Recognition of a DAD2 helix by a minibinder

An extended helix offers a binder no deep pocket, so recognition has to be assembled from shallow contacts along its length. The outer kinetochore protein DAD2 from Peronosporaceae posed this problem, presenting a strip of nonpolar side chains with glutamates near both ends. A 93-residue minibinder was modelled with two helices lying along that strip.

Target sequence: MEGEDAAEEELRLLEAMGSVSTAMQQFNQVLAKLNRQTVELSKELGTAERQLNALYLPFQAAIYAMQSSSDRRRTTLSVPTVTAVATPDAQRTEL

Starting binder sequence: SSEEQATAREAIKLVRNAISKVEDVIALLQDMIAKLEAQGGGGEIEKRKKKYRKLLKKYKKMLADLKAFEGALKKHLDIKIFKDALVDIIKNN

This is the structural model for those sequences.
Amino acid sequence: MEGEDAAEEELRLLEAMGSVSTAMQQFNQVLAKLNRQTVELSKELGTAERQLNALYLPFQAAIYAMQSSSDRRRTTLSVPTVTAVATPDAQRTEL
Amino acid sequence: SSEEQATAREAIKLVRNAISKVEDVIALLQDMIAKLEAQGGGGEIEKRKKKYRKLLKKYKKMLADLKAFEGALKKHLDIKIFKDALVDIIKNN
């Protein structure tokens, strides 16, 4: 009876290990699919970044030009600068 | 996009299933070891306990790795949702 119990437990162990193998294989297949989708998303985000830069840079230049023009008109009226006291060293020039 | 989010959710579902199966192996190994410890010492009993403890160590490591991967997948899904929302804002403006 106990030898048969041990054999039954070993069979259950082998079956459980087989279930892990099957589950891992299924998971790995979806991971491969996810990896391919992630590469494509990265391409799409790169394109979106370039499109946004193309839009933002001219818009920012227009704002800067407007601010420069406004500053000429307001030279005598100095608008108090909010301060965004710059975070001094924390800009991207640290290197 | 929504397809990528669905694939990430499926991956999370499948890793959780794998975790559950690994937990079943660990529980079975722990039960088998406990039964052998109750039977006392013997050459064959010690040989079996050593085999099962080796397997237990391997499957516990696998469990820890899968749980870490589940965490990484959840963070990845959060990032994809944010990125998809950003792309949608750009496309609609």
């Amino acid at each position: 009876m106990e030898g048969e119990d041990a054999a039954e437990e070993e069979l259950r162990l082998l079956e459980a290990m087989g279930s892990v193998s099957t589950a891992m294989q299924q998971f790995n297949q979806v991971l491969a699919k996810l990896n391919r989708q992630t590469v494509e998303l990265s391409k799409e985000l790169g394109t979106a970044e370039r499109q946004l830069n193309a839009l933002y840079l001219p818009f920012q230049a227009a704002i800067y030009a407007m601010q420069s023009s406004s500053d000429r008109r307001r030279t005598t009226l100095s608008v108090p600068t909010v301060t965004a006291v710059a975070t001094p060293d924390a800009q991207r020039t640290e290197l | 996009s929504s397809e990528e989010q669905a694939t990430a959710r499926e991956a999370i579902k499948l890793v959780r299933n794998a975790i559950s199966k690994v937990e079943d192996v660990i529980a079975l190994l722990q039960d088998m070891i406990a039964k052998l410890e109750a039977q006392g010492g013997g050459g064959e009993i010690e040989k079996r306990k050593k085999k099962y403890r080796k397997l237990l160590k391997k499957y516990k490591k696998m469990l820890a790795d899968l749980k870490a991967f589940e965490g990484a997948l959840k963070k990845h899904l959060d990032i994809k949702i944010f990125k998809d929302a950003l792309v949608d804002i750009i496309k609609n403006n």

All structures and binding effects were computed, not measured. Each mutant of the binder was ranked against the baseline, meaning the best design so far, which at first was the starting sequence.

1. The first mutant combined p.Ala11Trp, p.Val15Gln and p.Leu29Tyr in helix 1. Ala11 had grazed target Phe27, Val30 and Leu34, while Val15 rested on target Phe27 and Leu29 on target Leu13. Together, the substitutions lowered predicted affinity sharply. No reliable complex emerged. Crowding by the rings or burial of a polar amide may have been responsible.

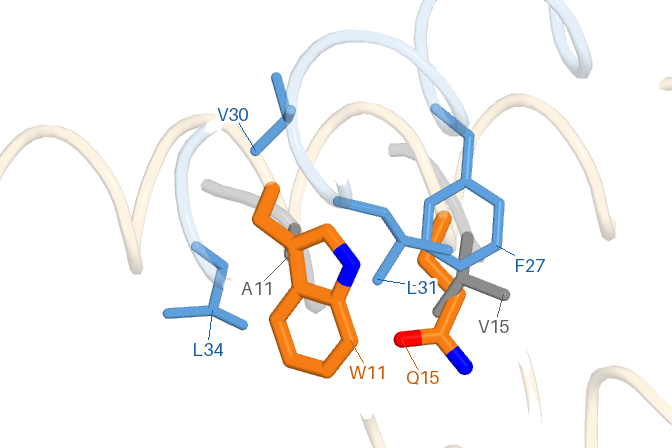
p.Ala11Trp and p.Val15Gln overlaid on the earlier pose, with old side chains gray, new ones orange and target Phe27, Val30, Leu31 and Leu34 blue. Throughout, dashed lines are the polar contacts of just the one model drawn; a bond that most other predictions lack is treated as absent in the text.

2. The substitution p.Asn17Leu replaced a helix 1 amide that only brushed target Ala23. It probably made no difference to modelled binding. Leucine merely skimmed target Ala23 and Gln26, apparently too peripheral to bury much surface.

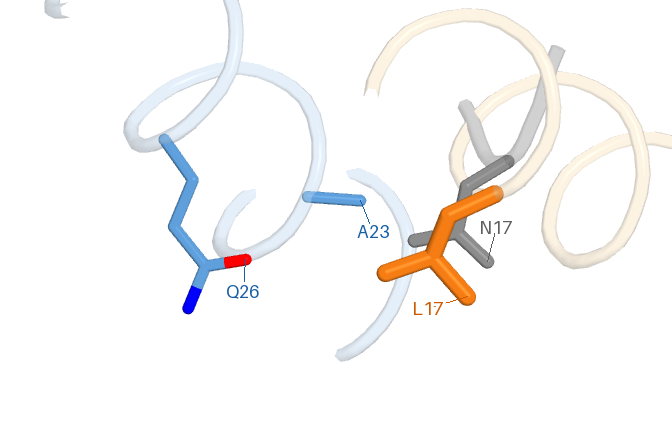
p.Asn17Leu beside target Ala23 and Gln26.

3. Next, p.Thr7Gln in helix 1 accompanied p.Arg48Met and p.Tyr59Ala in helix 2. Thr7 had contacted target Lys33 and Leu34 and hydrogen-bonded to Gln37; Arg48 had grazed target Ala6, and Tyr59 had covered target Met17 and Val20. Introducing the three decreased predicted affinity. The binder's placement became uncertain, with loss of the tyrosine ring one plausible cause.

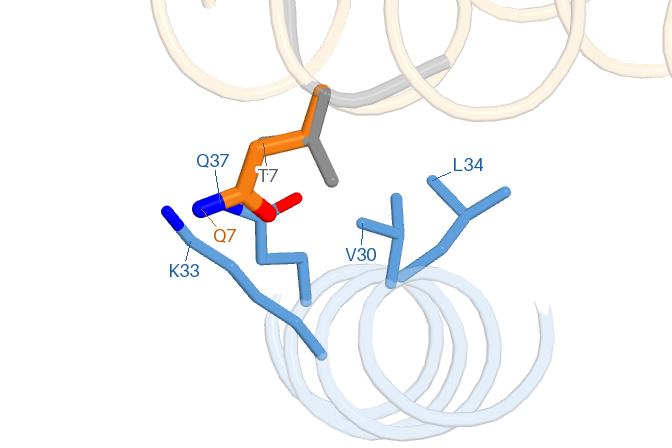
p.Thr7Gln overlaid on the earlier pose, near target Val30, Lys33, Leu34 and Gln37.

4. In helix 1, p.Asp31Phe removed a negative charge near target Glu9, and p.Met32His replaced a side chain lying across target Glu9 and Leu13. The computed consequence for complex formation was a loss. No dependable geometry showed why, although two rigid rings may have fitted this end poorly.

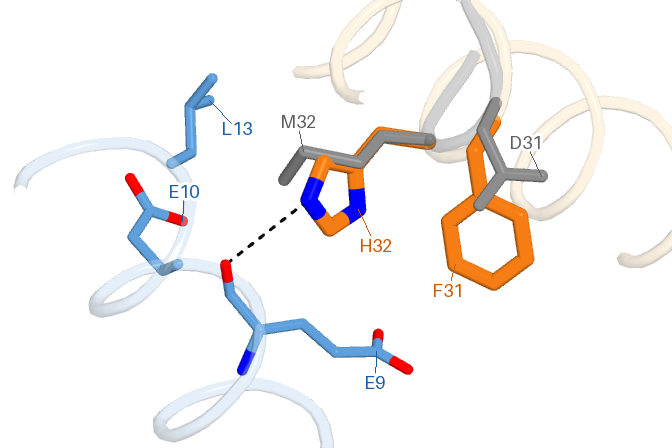
p.Met32His and p.Asp31Phe with target Glu9, Glu10 and Leu13.

5. The substitution p.Ala34Glu altered a helix 1 position with no lasting target contact. This mutant was predicted to bind about as tightly as the baseline. Glutamate found no partner either, presumably remaining in solvent.

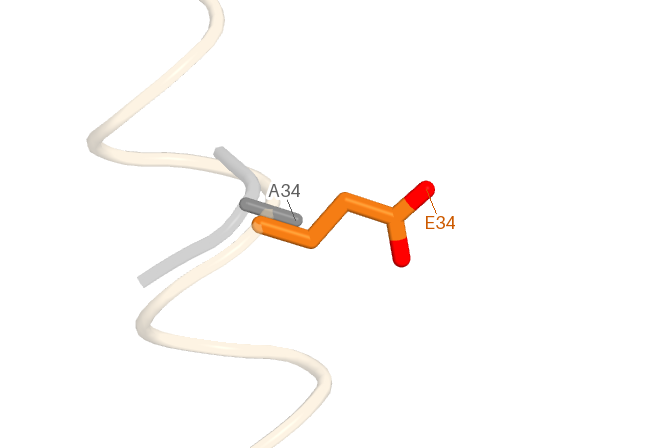
p.Ala34Glu, with no target residue close enough to draw.

6. Near the start of helix 1, p.Glu3His replaced a residue that scarcely reached target Gln37. The change kept predicted affinity about level. Histidine made the same glancing contact, which likely contributed little.

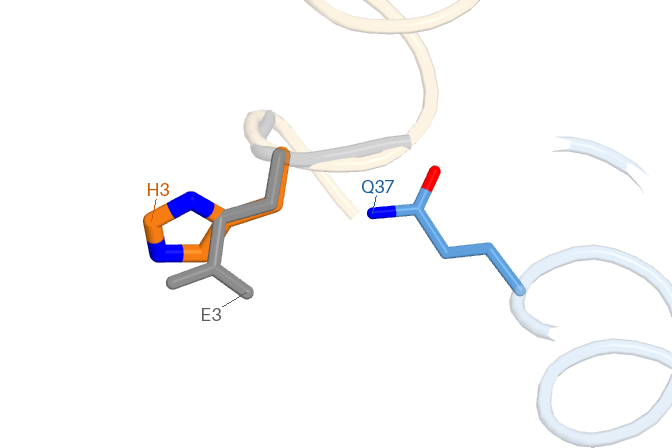
p.Glu3His near target Gln37, with the old binder overlaid on the new pose.

7. This mutant joined p.Glu4Lys and p.Glu10Leu in helix 1 with p.Val87Met in helix 2. Glu4 had touched target Gln37, close to the like charge of target Glu44; binder Glu10 had rested on target Val30, and Val87 had brushed target Leu45. The set probably improved binding, according to the prediction, and became the baseline. Lys4 formed salt bridges with target Glu40 and Glu44, Leu10 kept the valine contact, and Met87 reached target Ala48. Relief of repulsion and better nonpolar matching could both have helped.

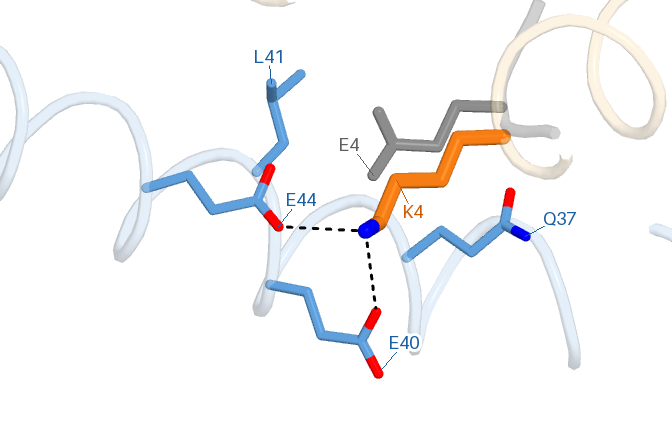
p.Glu4Lys with target Gln37, Glu40, Leu41 and Glu44.

8. The pair p.Lys4Gln and p.Lys80Val replaced the newly salt-bridged lysine and a helix 2 lysine hydrogen-bonded to target Gln37. Introducing them increased predicted affinity, and both were carried forward. Gln4 hydrogen-bonded to target Glu44 and Val80 settled against target Leu41, although Leu10 left target Val30. The salt bridges thus seemed dispensable, perhaps outweighed by the new nonpolar contact, but neither substitution was tested alone.

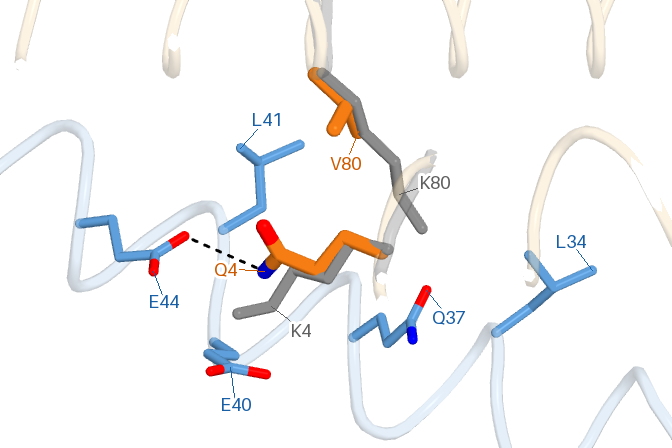
p.Lys4Gln and p.Lys80Val among target Leu34, Gln37, Glu40, Leu41 and Glu44.

9. With p.Ala18Pro and p.Ile79Val, each helix changed once. Ala18 had lightly touched target Ala23 and Met24, and Ile79 had leaned on target Leu41. The modelled consequence for association was negligible. Proline engaged both neighbours more closely, but the shorter valine withdrew, and Leu14 and Leu73 lost contacts with target Gln26 and Phe27, respectively. Gains and losses may have cancelled.

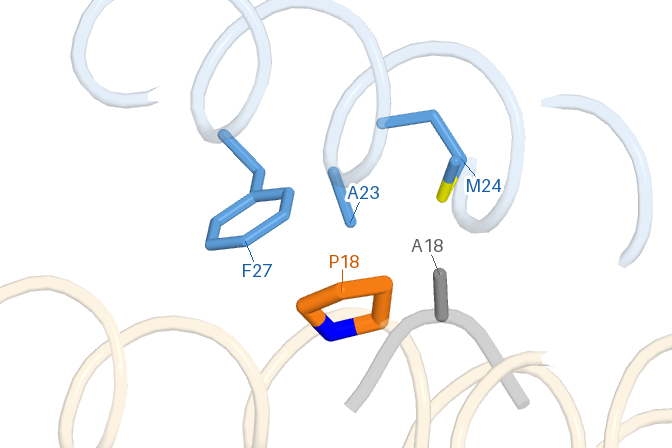
p.Ala18Pro beside target Ala23, Met24 and Phe27.

10. In helix 2, p.Tyr52Lys replaced a tyrosine that touched target Leu13 and hydrogen-bonded to target Glu10. The mutant was expected to bind about as tightly as the baseline. Lys52 retained the leucine contact and paired with the glutamate, while binder Lys51 lost its own salt bridge there, suggesting that one ion pair had simply replaced another.

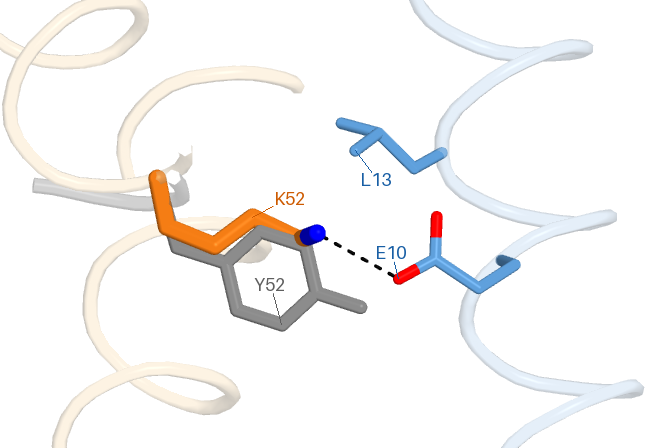
p.Tyr52Lys with target Glu10 and Leu13.

11. The substitution p.Phe69Gln exchanged a helix 2 ring that lay against target Phe27 and Leu31. Its effect was to raise predicted affinity, and it entered the baseline. Gln69 kept only the phenylalanine contact. Elsewhere, Leu10, Ala18 and Leu66 gained contacts with target Val30, Ala23 and Phe27, respectively, while Ala11 eased off target Leu34. The slimmer, flexible side chain may have let the helices seat better.

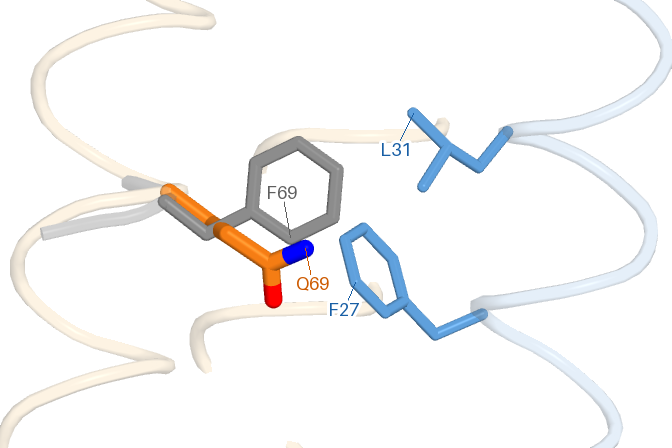
p.Phe69Gln beside target Phe27 and Leu31.

12. The next mutant carried p.Ala18Leu, p.Val25Lys and p.Arg48Gln. Midway along helix 1, Ala18 had met target Ala23, and Val25 target Ala16 and Met17; Arg48 had hardly reached target Ala6. The combination probably impaired binding, as modelled. Leu18 extended to target Met24 and Phe27, Lys25 hydrogen-bonded to the backbone of target Leu13, and Gln48 had no steady partner. Tyr59, however, lost target Met17 and Val20. Added bulk, or charge on the nonpolar strip, may have disturbed the fit.

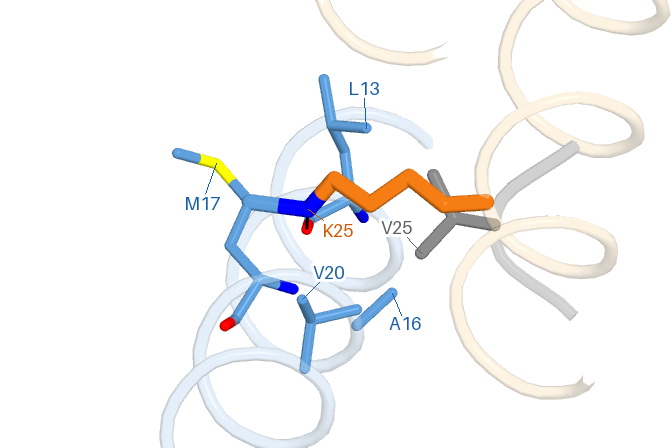
p.Val25Lys among target Leu13, Ala16, Met17 and Val20.

13. In helix 1, p.Thr7Ile removed the hydroxyl-bearing residue hydrogen-bonded to target Gln37, and p.Gln39Val altered a position away from the interface. Introducing both left computed affinity essentially unchanged. Ile7 touched target Leu34 and Gln37 without that bond, and Val39 stayed unengaged. Contacts with target Lys33 disappeared, possibly offset by new packing along helix 2.

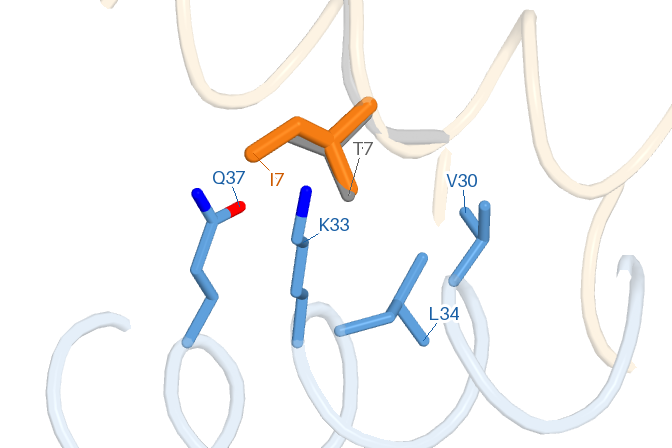
p.Thr7Ile with target Val30, Lys33, Leu34 and Gln37.

14. Here p.Ala11Leu and p.Asn17Tyr changed two lightly contacting helix 1 residues, while p.Tyr59Leu replaced the ring over target Met17 and Val20. The predicted consequence for complex formation was a loss. Leu11 pressed against target Phe27, Val30, Leu31 and Leu34, and Tyr17 against target Ala23, but Leu59 made no lasting contact. Ala18 and Leu66 also lost packing. Wedging at position 11, the missing ring, or both could explain the result.

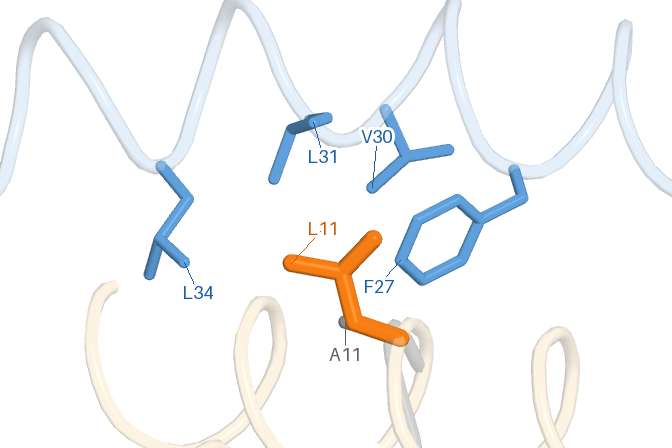
p.Ala11Leu among target Phe27, Val30, Leu31 and Leu34.

15. The substitutions p.Gln4Lys, p.Met32Glu and p.Tyr52Lys faced the target's acidic ends. Gln4 and Tyr52 had hydrogen-bonded to target Glu44 and Glu10, respectively, and Met32 had covered target Glu9 and Leu13. This mutant was predicted to bind about as tightly as the baseline. Lys4 paired with target Glu40 and Glu44, and Lys52 again took over from Lys51. Glu32 lay near target Glu9 and Glu10, where repulsion may have consumed any benefit.

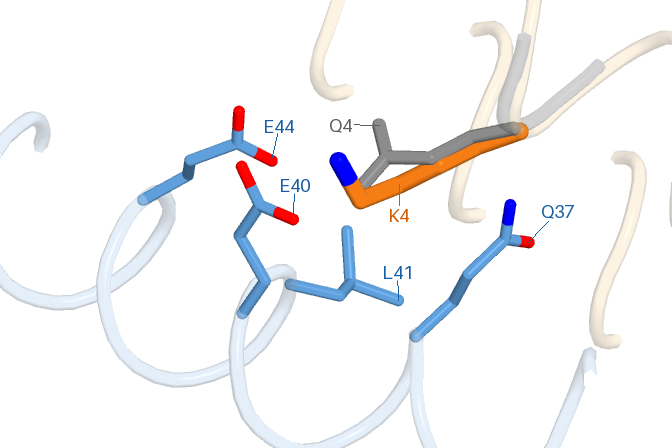
p.Gln4Lys with target Gln37, Glu40, Leu41 and Glu44.

16. In helix 2, p.Leu55Phe enlarged a side chain that skimmed target Leu13 and Met17. It kept modelled affinity about where it was. The ring made fuller contact with the methionine, and the contacts did not explain the lack of benefit.

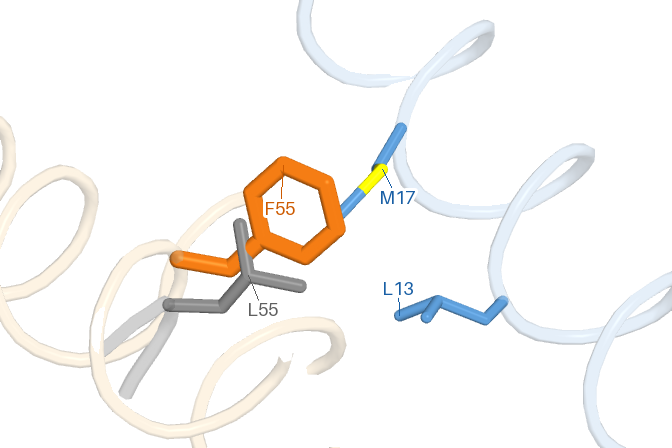
p.Leu55Phe beside target Leu13 and Met17.

17. Also in helix 2, p.Arg53Lys changed an unengaged residue, and p.Met87Phe changed one resting on target Ala48. The pair probably made no difference to predicted binding. Lys53 remained free, while Phe87 spread over target Glu44, Thr47 and Ala48, a patch that seemed to accept either nonpolar side chain.

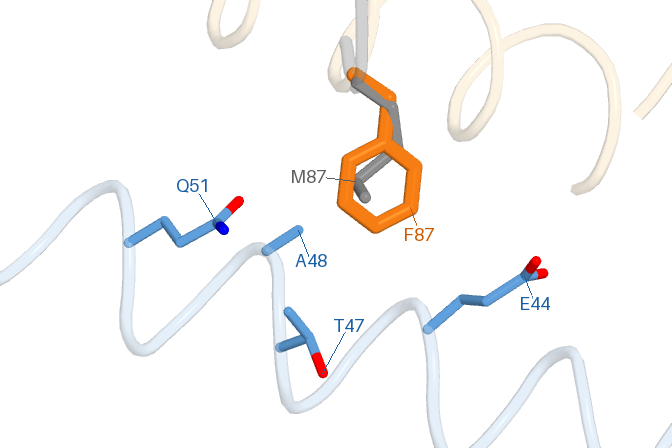
p.Met87Phe with target Glu44, Thr47, Ala48 and Gln51.

18. The substitutions p.Lys35Tyr and p.Tyr52Lys replaced a helix 1 lysine salt-bridged to target Glu9 and the tyrosine bonded to target Glu10. Introducing them left predicted affinity about the same. Tyr35 touched target Met1 and hydrogen-bonded to its backbone, while Lys52 took the salt bridge from Lys51. These were apparently exchanges of similar worth.

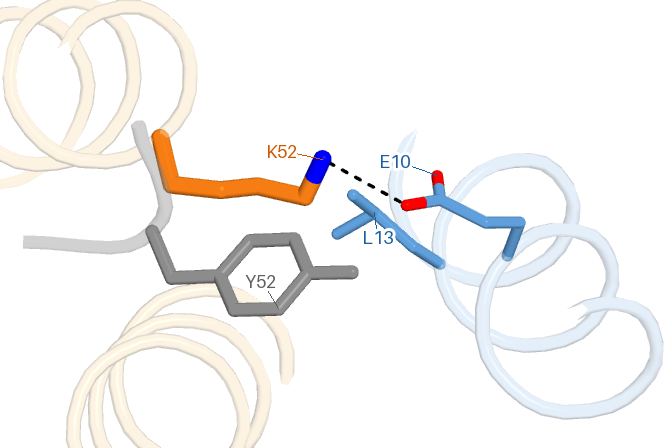
p.Tyr52Lys beside target Glu10 and Leu13.

The best design overall was mutant 11, whose predicted binding ranked far above that of the start and whose interface was modelled with confidence. Its net substitutions were p.Glu4Gln, p.Glu10Leu, p.Phe69Gln, p.Lys80Val and p.Val87Met.

Final binder sequence: SSEQQATARLAIKLVRNAISKVEDVIALLQDMIAKLEAQGGGGEIEKRKKKYRKLLKKYKKMLADLKAQEGALKKHLDIVIFKDALMDIIKNN

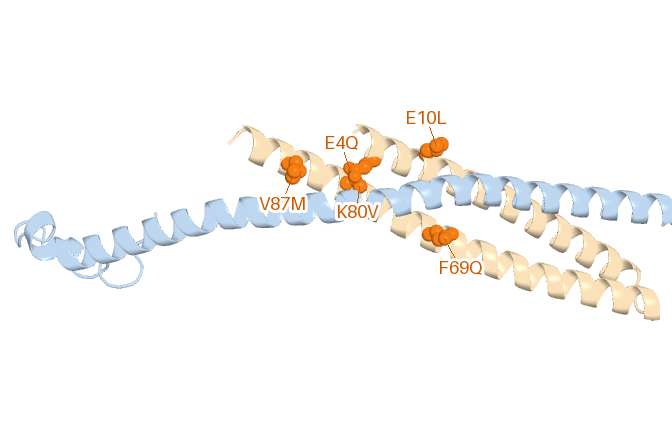
The whole final complex, with the target pale blue, the binder pale orange and side chains differing from the start as orange spheres.

The predictions favored a long, closely fitted nonpolar seam. Binder Leu14, Val15, Val22, Val25, Leu28, Leu29, Tyr59, Leu66 and Leu73 lined the target from Leu13 to Val30, while binder Leu86, Met87 and Ile90 gathered around target Ala48. Beside target Phe27, glutamine was preferred to phenylalanine at binder position 69, the only gain traced to a single substitution. Combined substitutions supported glutamine or lysine at position 4, facing target Glu44, and nonpolar residues at 10, 80 and 87. Target Glu9 and Glu10 were met by binder Lys35, Lys51 and Tyr52, where rearranging the polar partners brought no gain.

The predictions disfavored mutants that enlarged binder Ala11, removed the Tyr59 ring, put polar or charged groups in place of Val15 or Val25, or placed rings at both 31 and 32, although each of these changes came with others. Peripheral substitutions mattered little, and extra contacts from larger residues did not reliably help. The favored side chains seemed to be those that let both binder helices lie against the target together.